Mutations in a nanobody designed against a putative Hydrogenobaculum peroxiredoxin

A phenylalanine projecting from a helix marked the centre of the site on the target, a putative peroxiredoxin from an unclassified Hydrogenobaculum. The binder was a nanobody, numbered sequentially like the target and not by an antibody scheme. All structures and changes in binding were computed, and none was measured in the laboratory.

Target sequence (possibly a single domain): MNILIVVTSNPFSKDFDSVYKLSKALVGKADVTIFLSGNGTYWLSYDMTKQFLDIGVKIIYCAHSARQRGIEESIKSQNFISSSSYDMFRKISEFDKVINFN

Starting nanobody: EVQLVESGGGLVQPGGSLRLSCAASGRSLSEMNSGWFRQAPGQEREFVALIGGIDGKTDYSDSAKGRFTISRDNAKNTVYLQMNSLKPEDTGVYFCAAESYDGGPSVYWGQGTQVTVSS

The phenylalanine, target F89, shared its helix with S85, Y86, M88, R90, I92 and S93. Beside these lay the target's strand residues V6, F35, S37, V98 and N100, and its loop residues T8 and N102. Each variant was made from, and compared with, the best design up to that point, here called the working design.

(1) E99A shortened a CDR3 glutamate that rested against target F89. In terms of predicted binding, it was an improvement over the starting nanobody, and it became the working design. Alanine still touched F89, binder F37 and F47 gained contact with target R90 and F89 respectively, and the backbone of binder G104 hydrogen-bonded to target N100. Removing a charge from beside the aromatic ring probably let the surfaces fit more closely.

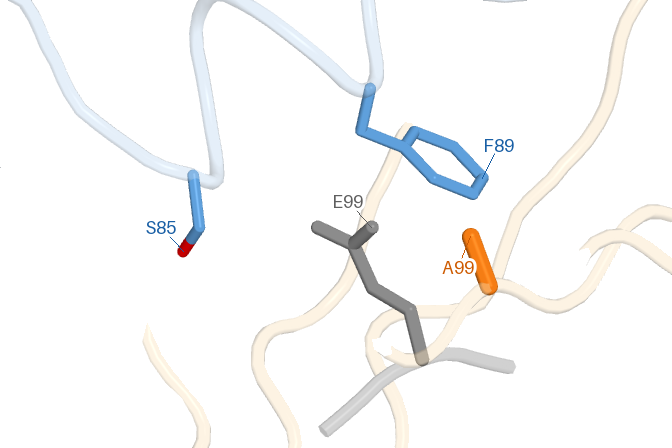
E99A beside target S85 and F89, with the old side chain in gray, the new one in orange and target residues in blue. Only one of the repeated predictions is pictured each time, with dashes for its possible hydrogen bonds; the text follows the consensus of the predictions, so the two can differ.

(2) N33I replaced a CDR1 asparagine that hydrogen-bonded to target S85 and lay against Y86 and F89. Put simply, the binder was predicted to stick about as tightly as before, and the mutation was not kept. Isoleucine touched the same target residues without the hydrogen bond. Binder Y101 gained contact with target Y86 while binder F37 and F47 lost their new contacts, so gains and losses may have cancelled.

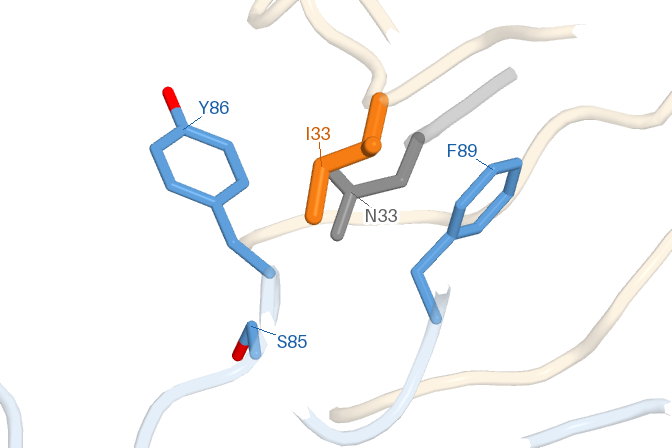
N33I with target S85, Y86 and F89.

(3) N33D put a carboxylate in place of the same asparagine's amide, which bonded to target S85. Against the working design, it was predicted to leave a poorer binder and was discarded. Aspartate remained against target Y86 and F89 but lost the bond. Since isoleucine had given up that bond without penalty, the likelier cost was a charge held against aromatic rings.

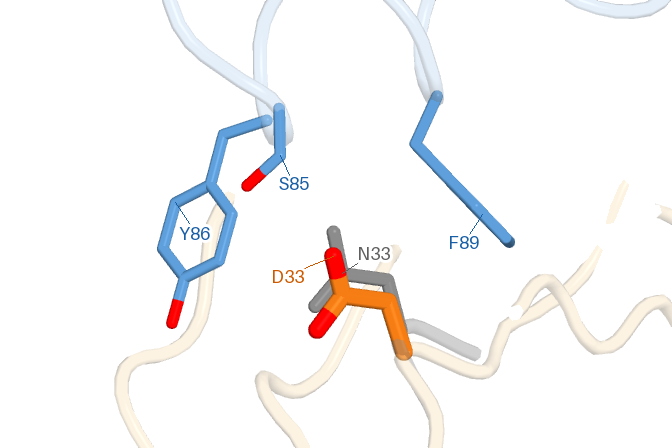
N33D with target S85, Y86 and F89.

(4) L50I moved the branch point of a CDR2 leucine that contacted target Y86 and F89. The mutant was expected to bind less avidly than the working design and was set aside. Isoleucine also reached target R90, but the nanobody shifted. Despite some new contacts, binder N33 lost its bond to target S85, and binder F37 and F47 parted from target R90 and F89. The shift may have mattered more than the side chain itself.

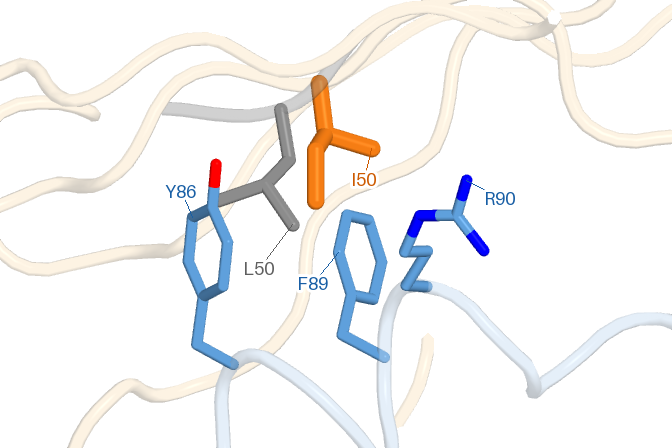
L50I with target Y86, F89 and R90.

(5) Y101F removed the hydroxyl from a CDR3 tyrosine that sat among target V6, F35, S85 and M88 and hydrogen-bonded to the backbone of F89. In terms of computed binding, this was an improvement, and E99A/Y101F became the working design. Phenylalanine kept those ring contacts, touched target I92 and bonded through its backbone to target S37. The backbone bond from binder G104 moved from target N100 to N102. In this largely nonpolar pocket, burying the hydroxyl probably cost more than its hydrogen bond repaid.

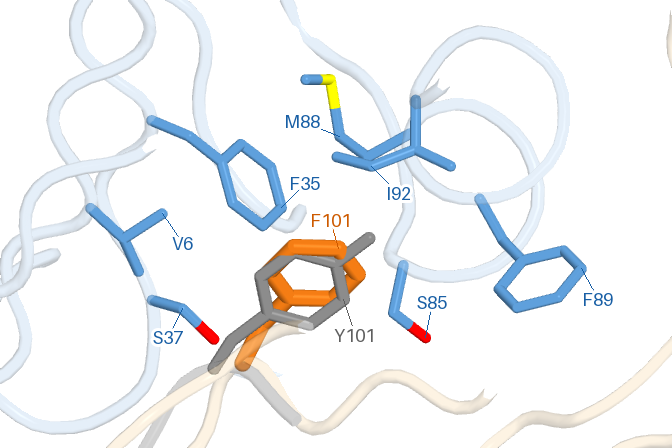
Y101F among target V6, F35, S37, S85, M88, F89 and I92.

(6) N33S shortened the CDR1 asparagine that met target S85, Y86 and F89. The binder was predicted to stick much as before, so the working design stood. Serine touched only F89, which again suggested that the hydrogen bond to S85 was dispensable.

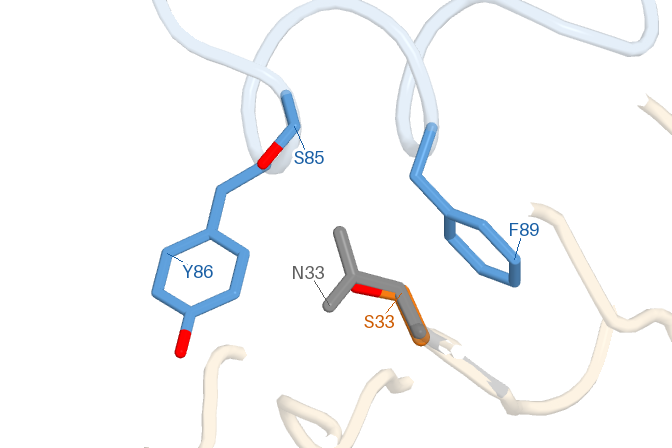
N33S with target S85, Y86 and F89.

(7) L50I was tested again, now alongside F101, with the original leucine still against target Y86 and F89. Against the working design, it was predicted to leave binding essentially unchanged and was not kept. Isoleucine again reached target R90 while binder F37 and F47 lost contacts. Backbone bonds from binder K57 and D59 to target Y86 replaced the bond from binder D55, perhaps compensating. In neither background did isoleucine offer an advantage.

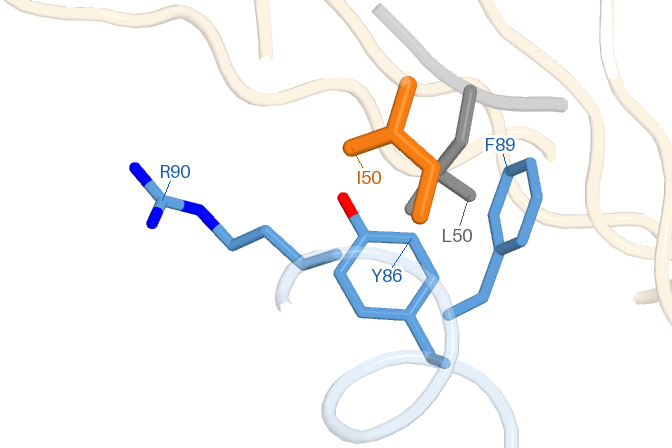
L50I with target Y86, F89 and R90.

(8) G35L added a side chain to a CDR1 glycine that only grazed target F89. The mutant was expected to bind less avidly than the working design and was rejected. Leucine contacted F89, but binder F37 and F47 both lost that ring, and binder N33 lost target Y86. New backbone bonds from CDR3 to target N100 and N102 did not make up the difference. Glycine apparently left room that F89 needed.

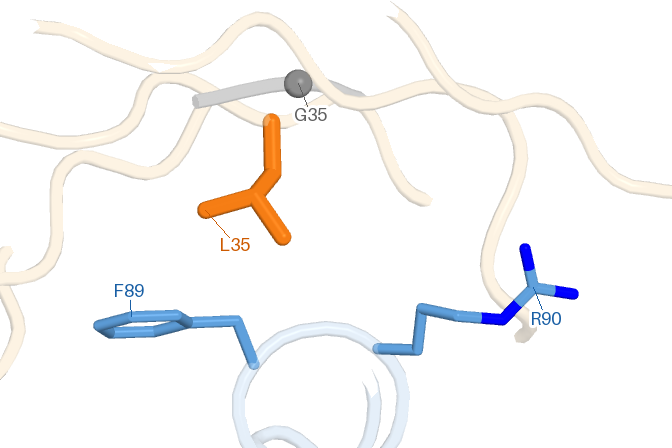
G35L with target F89 and R90.

(9) S106H enlarged a CDR3 serine that hydrogen-bonded to target N100. In terms of predicted binding, it was a step backward, and serine was retained. Histidine kept the bond and lay against N100, but binder G104 lost its bond to target N102 and binder F37 lost target R90. The ring may have been too bulky for the loop to keep its seat along the strand.

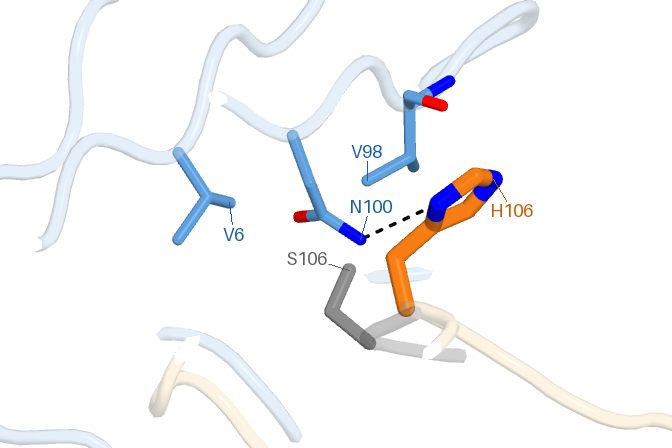
S106H with target V6, V98 and N100.

(10) S34N altered a CDR1 serine that scarcely reached target F89. Put simply, the binder was predicted to stick just as before, and the mutation was dropped. Asparagine was equally remote from the ring, suggesting that this side chain contributed little to the interface.

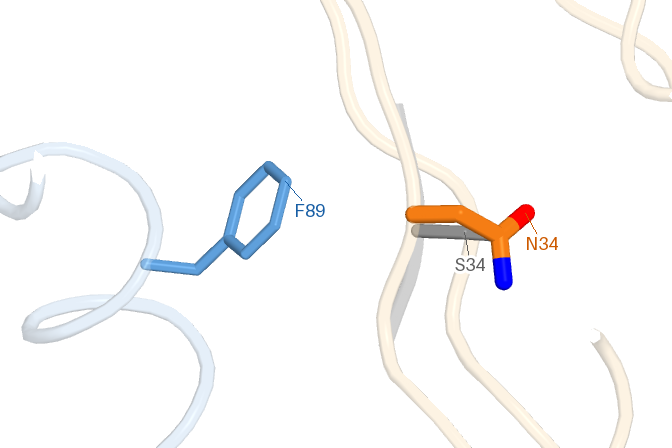
S34N near target F89.

(11) G104K placed a lysine at the CDR3 glycine whose backbone bonded to target N102. Against the working design, it was predicted to leave a comparable binder and was not adopted. Lysine hardly touched N102, but binder G103 took over the backbone bond. Binder P105 met target V6 and T8, while binder S106 lost its bond to target N100. The loop seemed able to trade one set of contacts for another.

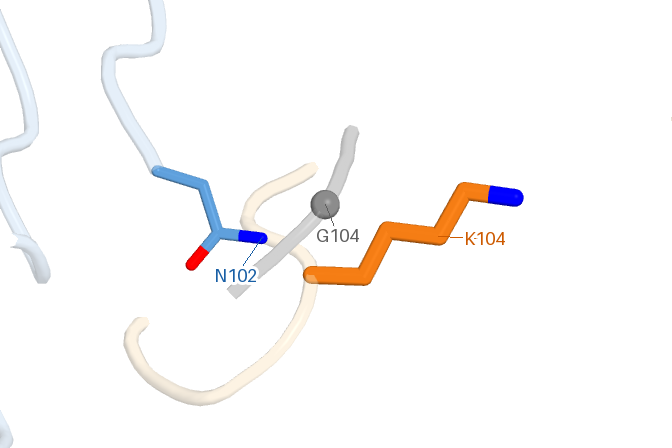
G104K near target N102.

(12) S106T added a methyl group to the serine bonded to target N100. The mutant was expected to bind about as well as the working design, which was retained. Threonine preserved the bond and touched target V98, but binder V107 lost that same residue. Unlike histidine, the small addition appeared to fit, although it merely took over a neighbour's contact.

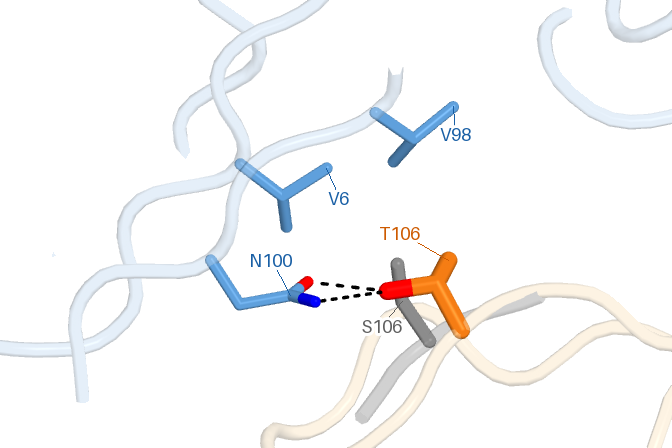
S106T with target V6, V98 and N100.

(13) A99W introduced a large ring at the CDR3 alanine that touched target F89. In terms of predicted binding, it was a major step backward and was discarded. Tryptophan reached target L4, F35, M88, F89 and I92, yet binder F101 lost target M88 and I92, and binder V107 lost target V98. The indole probably competed with F101 for the pocket. Together with E99A, this pointed to a small side chain at position 99.

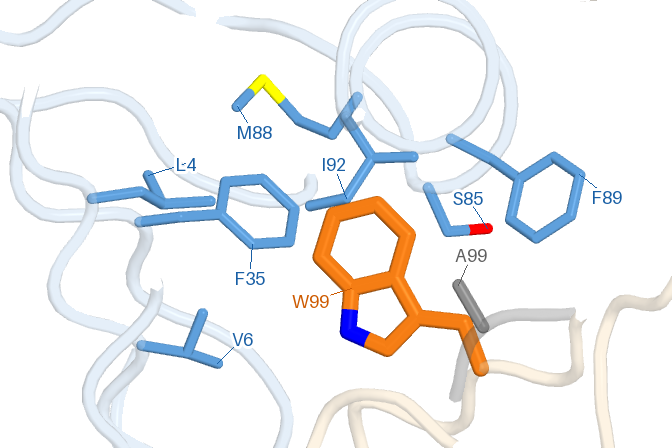
A99W among target L4, V6, F35, S85, M88, F89 and I92.

(14) L50Y made an aromatic residue of the CDR2 leucine lying against target Y86 and F89. The binder was predicted to stick about as tightly as before, and leucine stayed. Tyrosine touched the same residues. Binder D59 gained a hydrogen bond to target Y86, while binder N33, D55 and K57 lost their contacts with it. The ring was evidently accommodated by a rearrangement that brought no net gain.

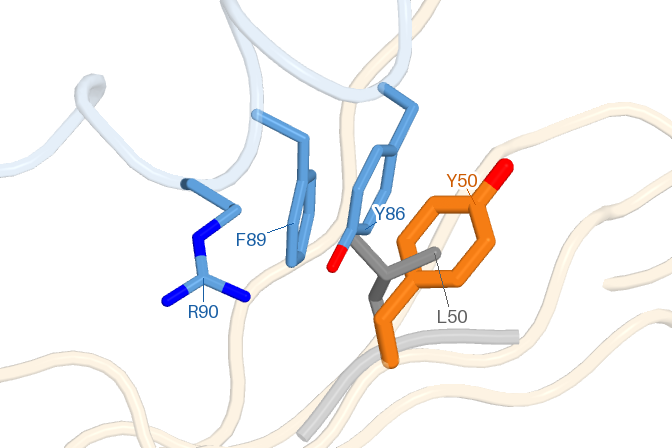
L50Y with target Y86, F89 and R90.

(15) F101G removed the CDR3 ring that lay among target V6, F35, S85, M88 and I92. Against the working design, it was predicted to leave a far poorer binder and was rejected. Glycine only brushed target S37 and S85, and binder F37, F47 and G104 also lost contacts. The ring had probably anchored the loop and steadied the wider interface.

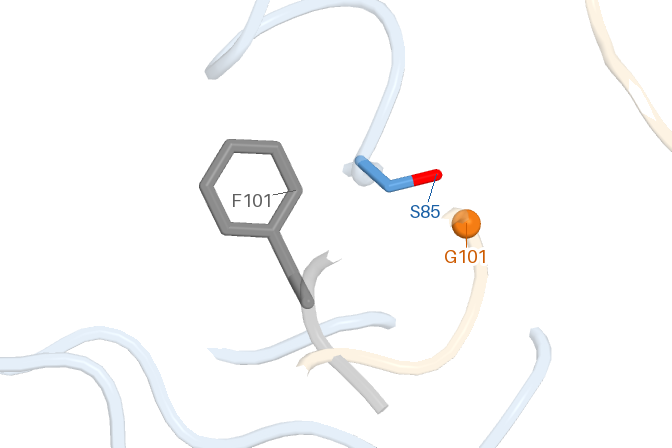
F101G near target S85, with the old binder overlaid on the new pose.

(16) F101H offered the same target pocket a smaller, polar ring in place of phenylalanine. The mutant was expected to bind far less avidly than the working design and was also rejected. Histidine made only a backbone bond to target S85, and binder F37, F47 and G104 suffered the same losses as with glycine. Aromaticity alone seemed insufficient, since the pocket had held only the larger, more hydrophobic rings of tyrosine and phenylalanine.

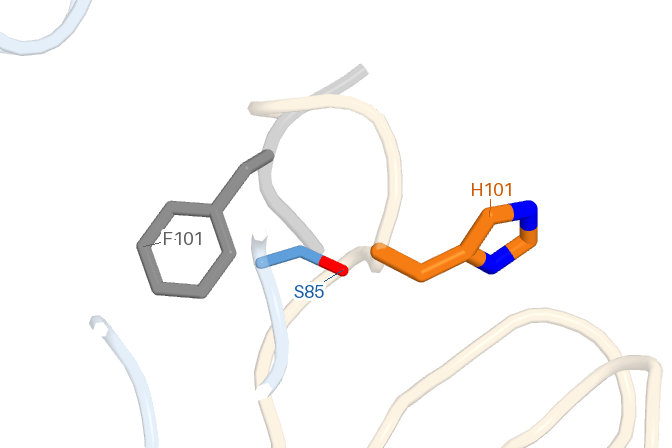
F101H near target S85, with the old binder overlaid on the new pose.

(17) N33I was revisited in the E99A/Y101F background, where the asparagine still bonded to target S85 and touched Y86 and F89. In terms of predicted binding, it was an improvement and was carried forward. Isoleucine lay against all of these residues, and the contacts of binder F37 and F47 now survived. A nonpolar side chain plausibly suited the aromatic surface, though the contacts did not fully explain why the benefit appeared only after Y101F.

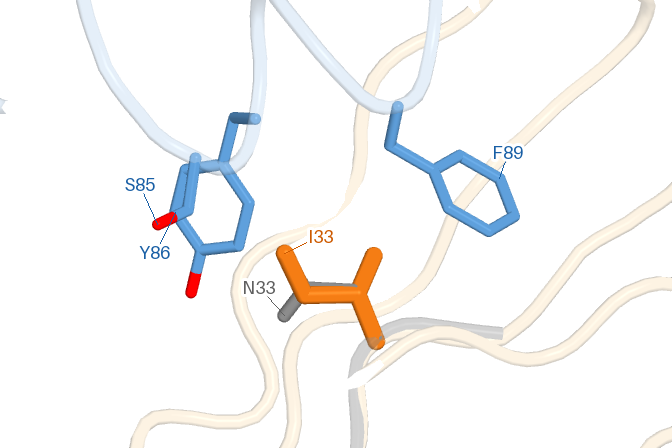
N33I with target S85, Y86 and F89.

The best design overall was N33I/E99A/Y101F. It was predicted to bind far better than the starting nanobody, with a confidently modelled interface.

Final nanobody: EVQLVESGGGLVQPGGSLRLSCAASGRSLSEMISGWFRQAPGQEREFVALIGGIDGKTDYSDSAKGRFTISRDNAKNTVYLQMNSLKPEDTGVYFCAAASFDGGPSVYWGQGTQVTVSS

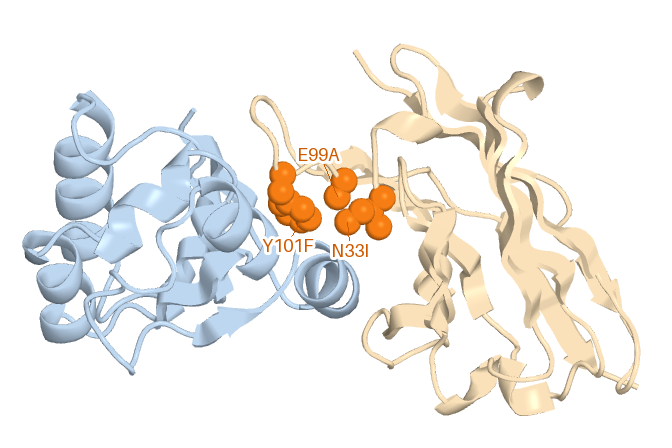
The final complex, with the target in pale blue, the binder in pale orange and the side chains that differ from the start as orange spheres.

The predictions favored a binder that surrounded target F89 with nonpolar side chains, here I33, F37, F47, L50, A97 and A99, and filled the pocket of target V6, F35, S85 and M88 with phenylalanine at position 101. Binder V107 and W109 covered target I92. Polar contacts completed the interface: binder D55 bonded to target Y86, binder D59 formed a salt bridge with target R90, and the backbones of binder R45 and Y60 bonded to target S93 and R90. A small hydroxyl-bearing residue at binder position 106 suited target N100, while positions 34 and 104 tolerated the substitutions tried, and position 50 gained nothing from replacing leucine. The predictions disfavored acidic residues beside F89 at binder positions 33 and 99, bulk at 35, 99 and 106, and glycine or histidine at 101. Above all, they favored new contacts that left the existing ones around F89 and its neighbouring pocket in place.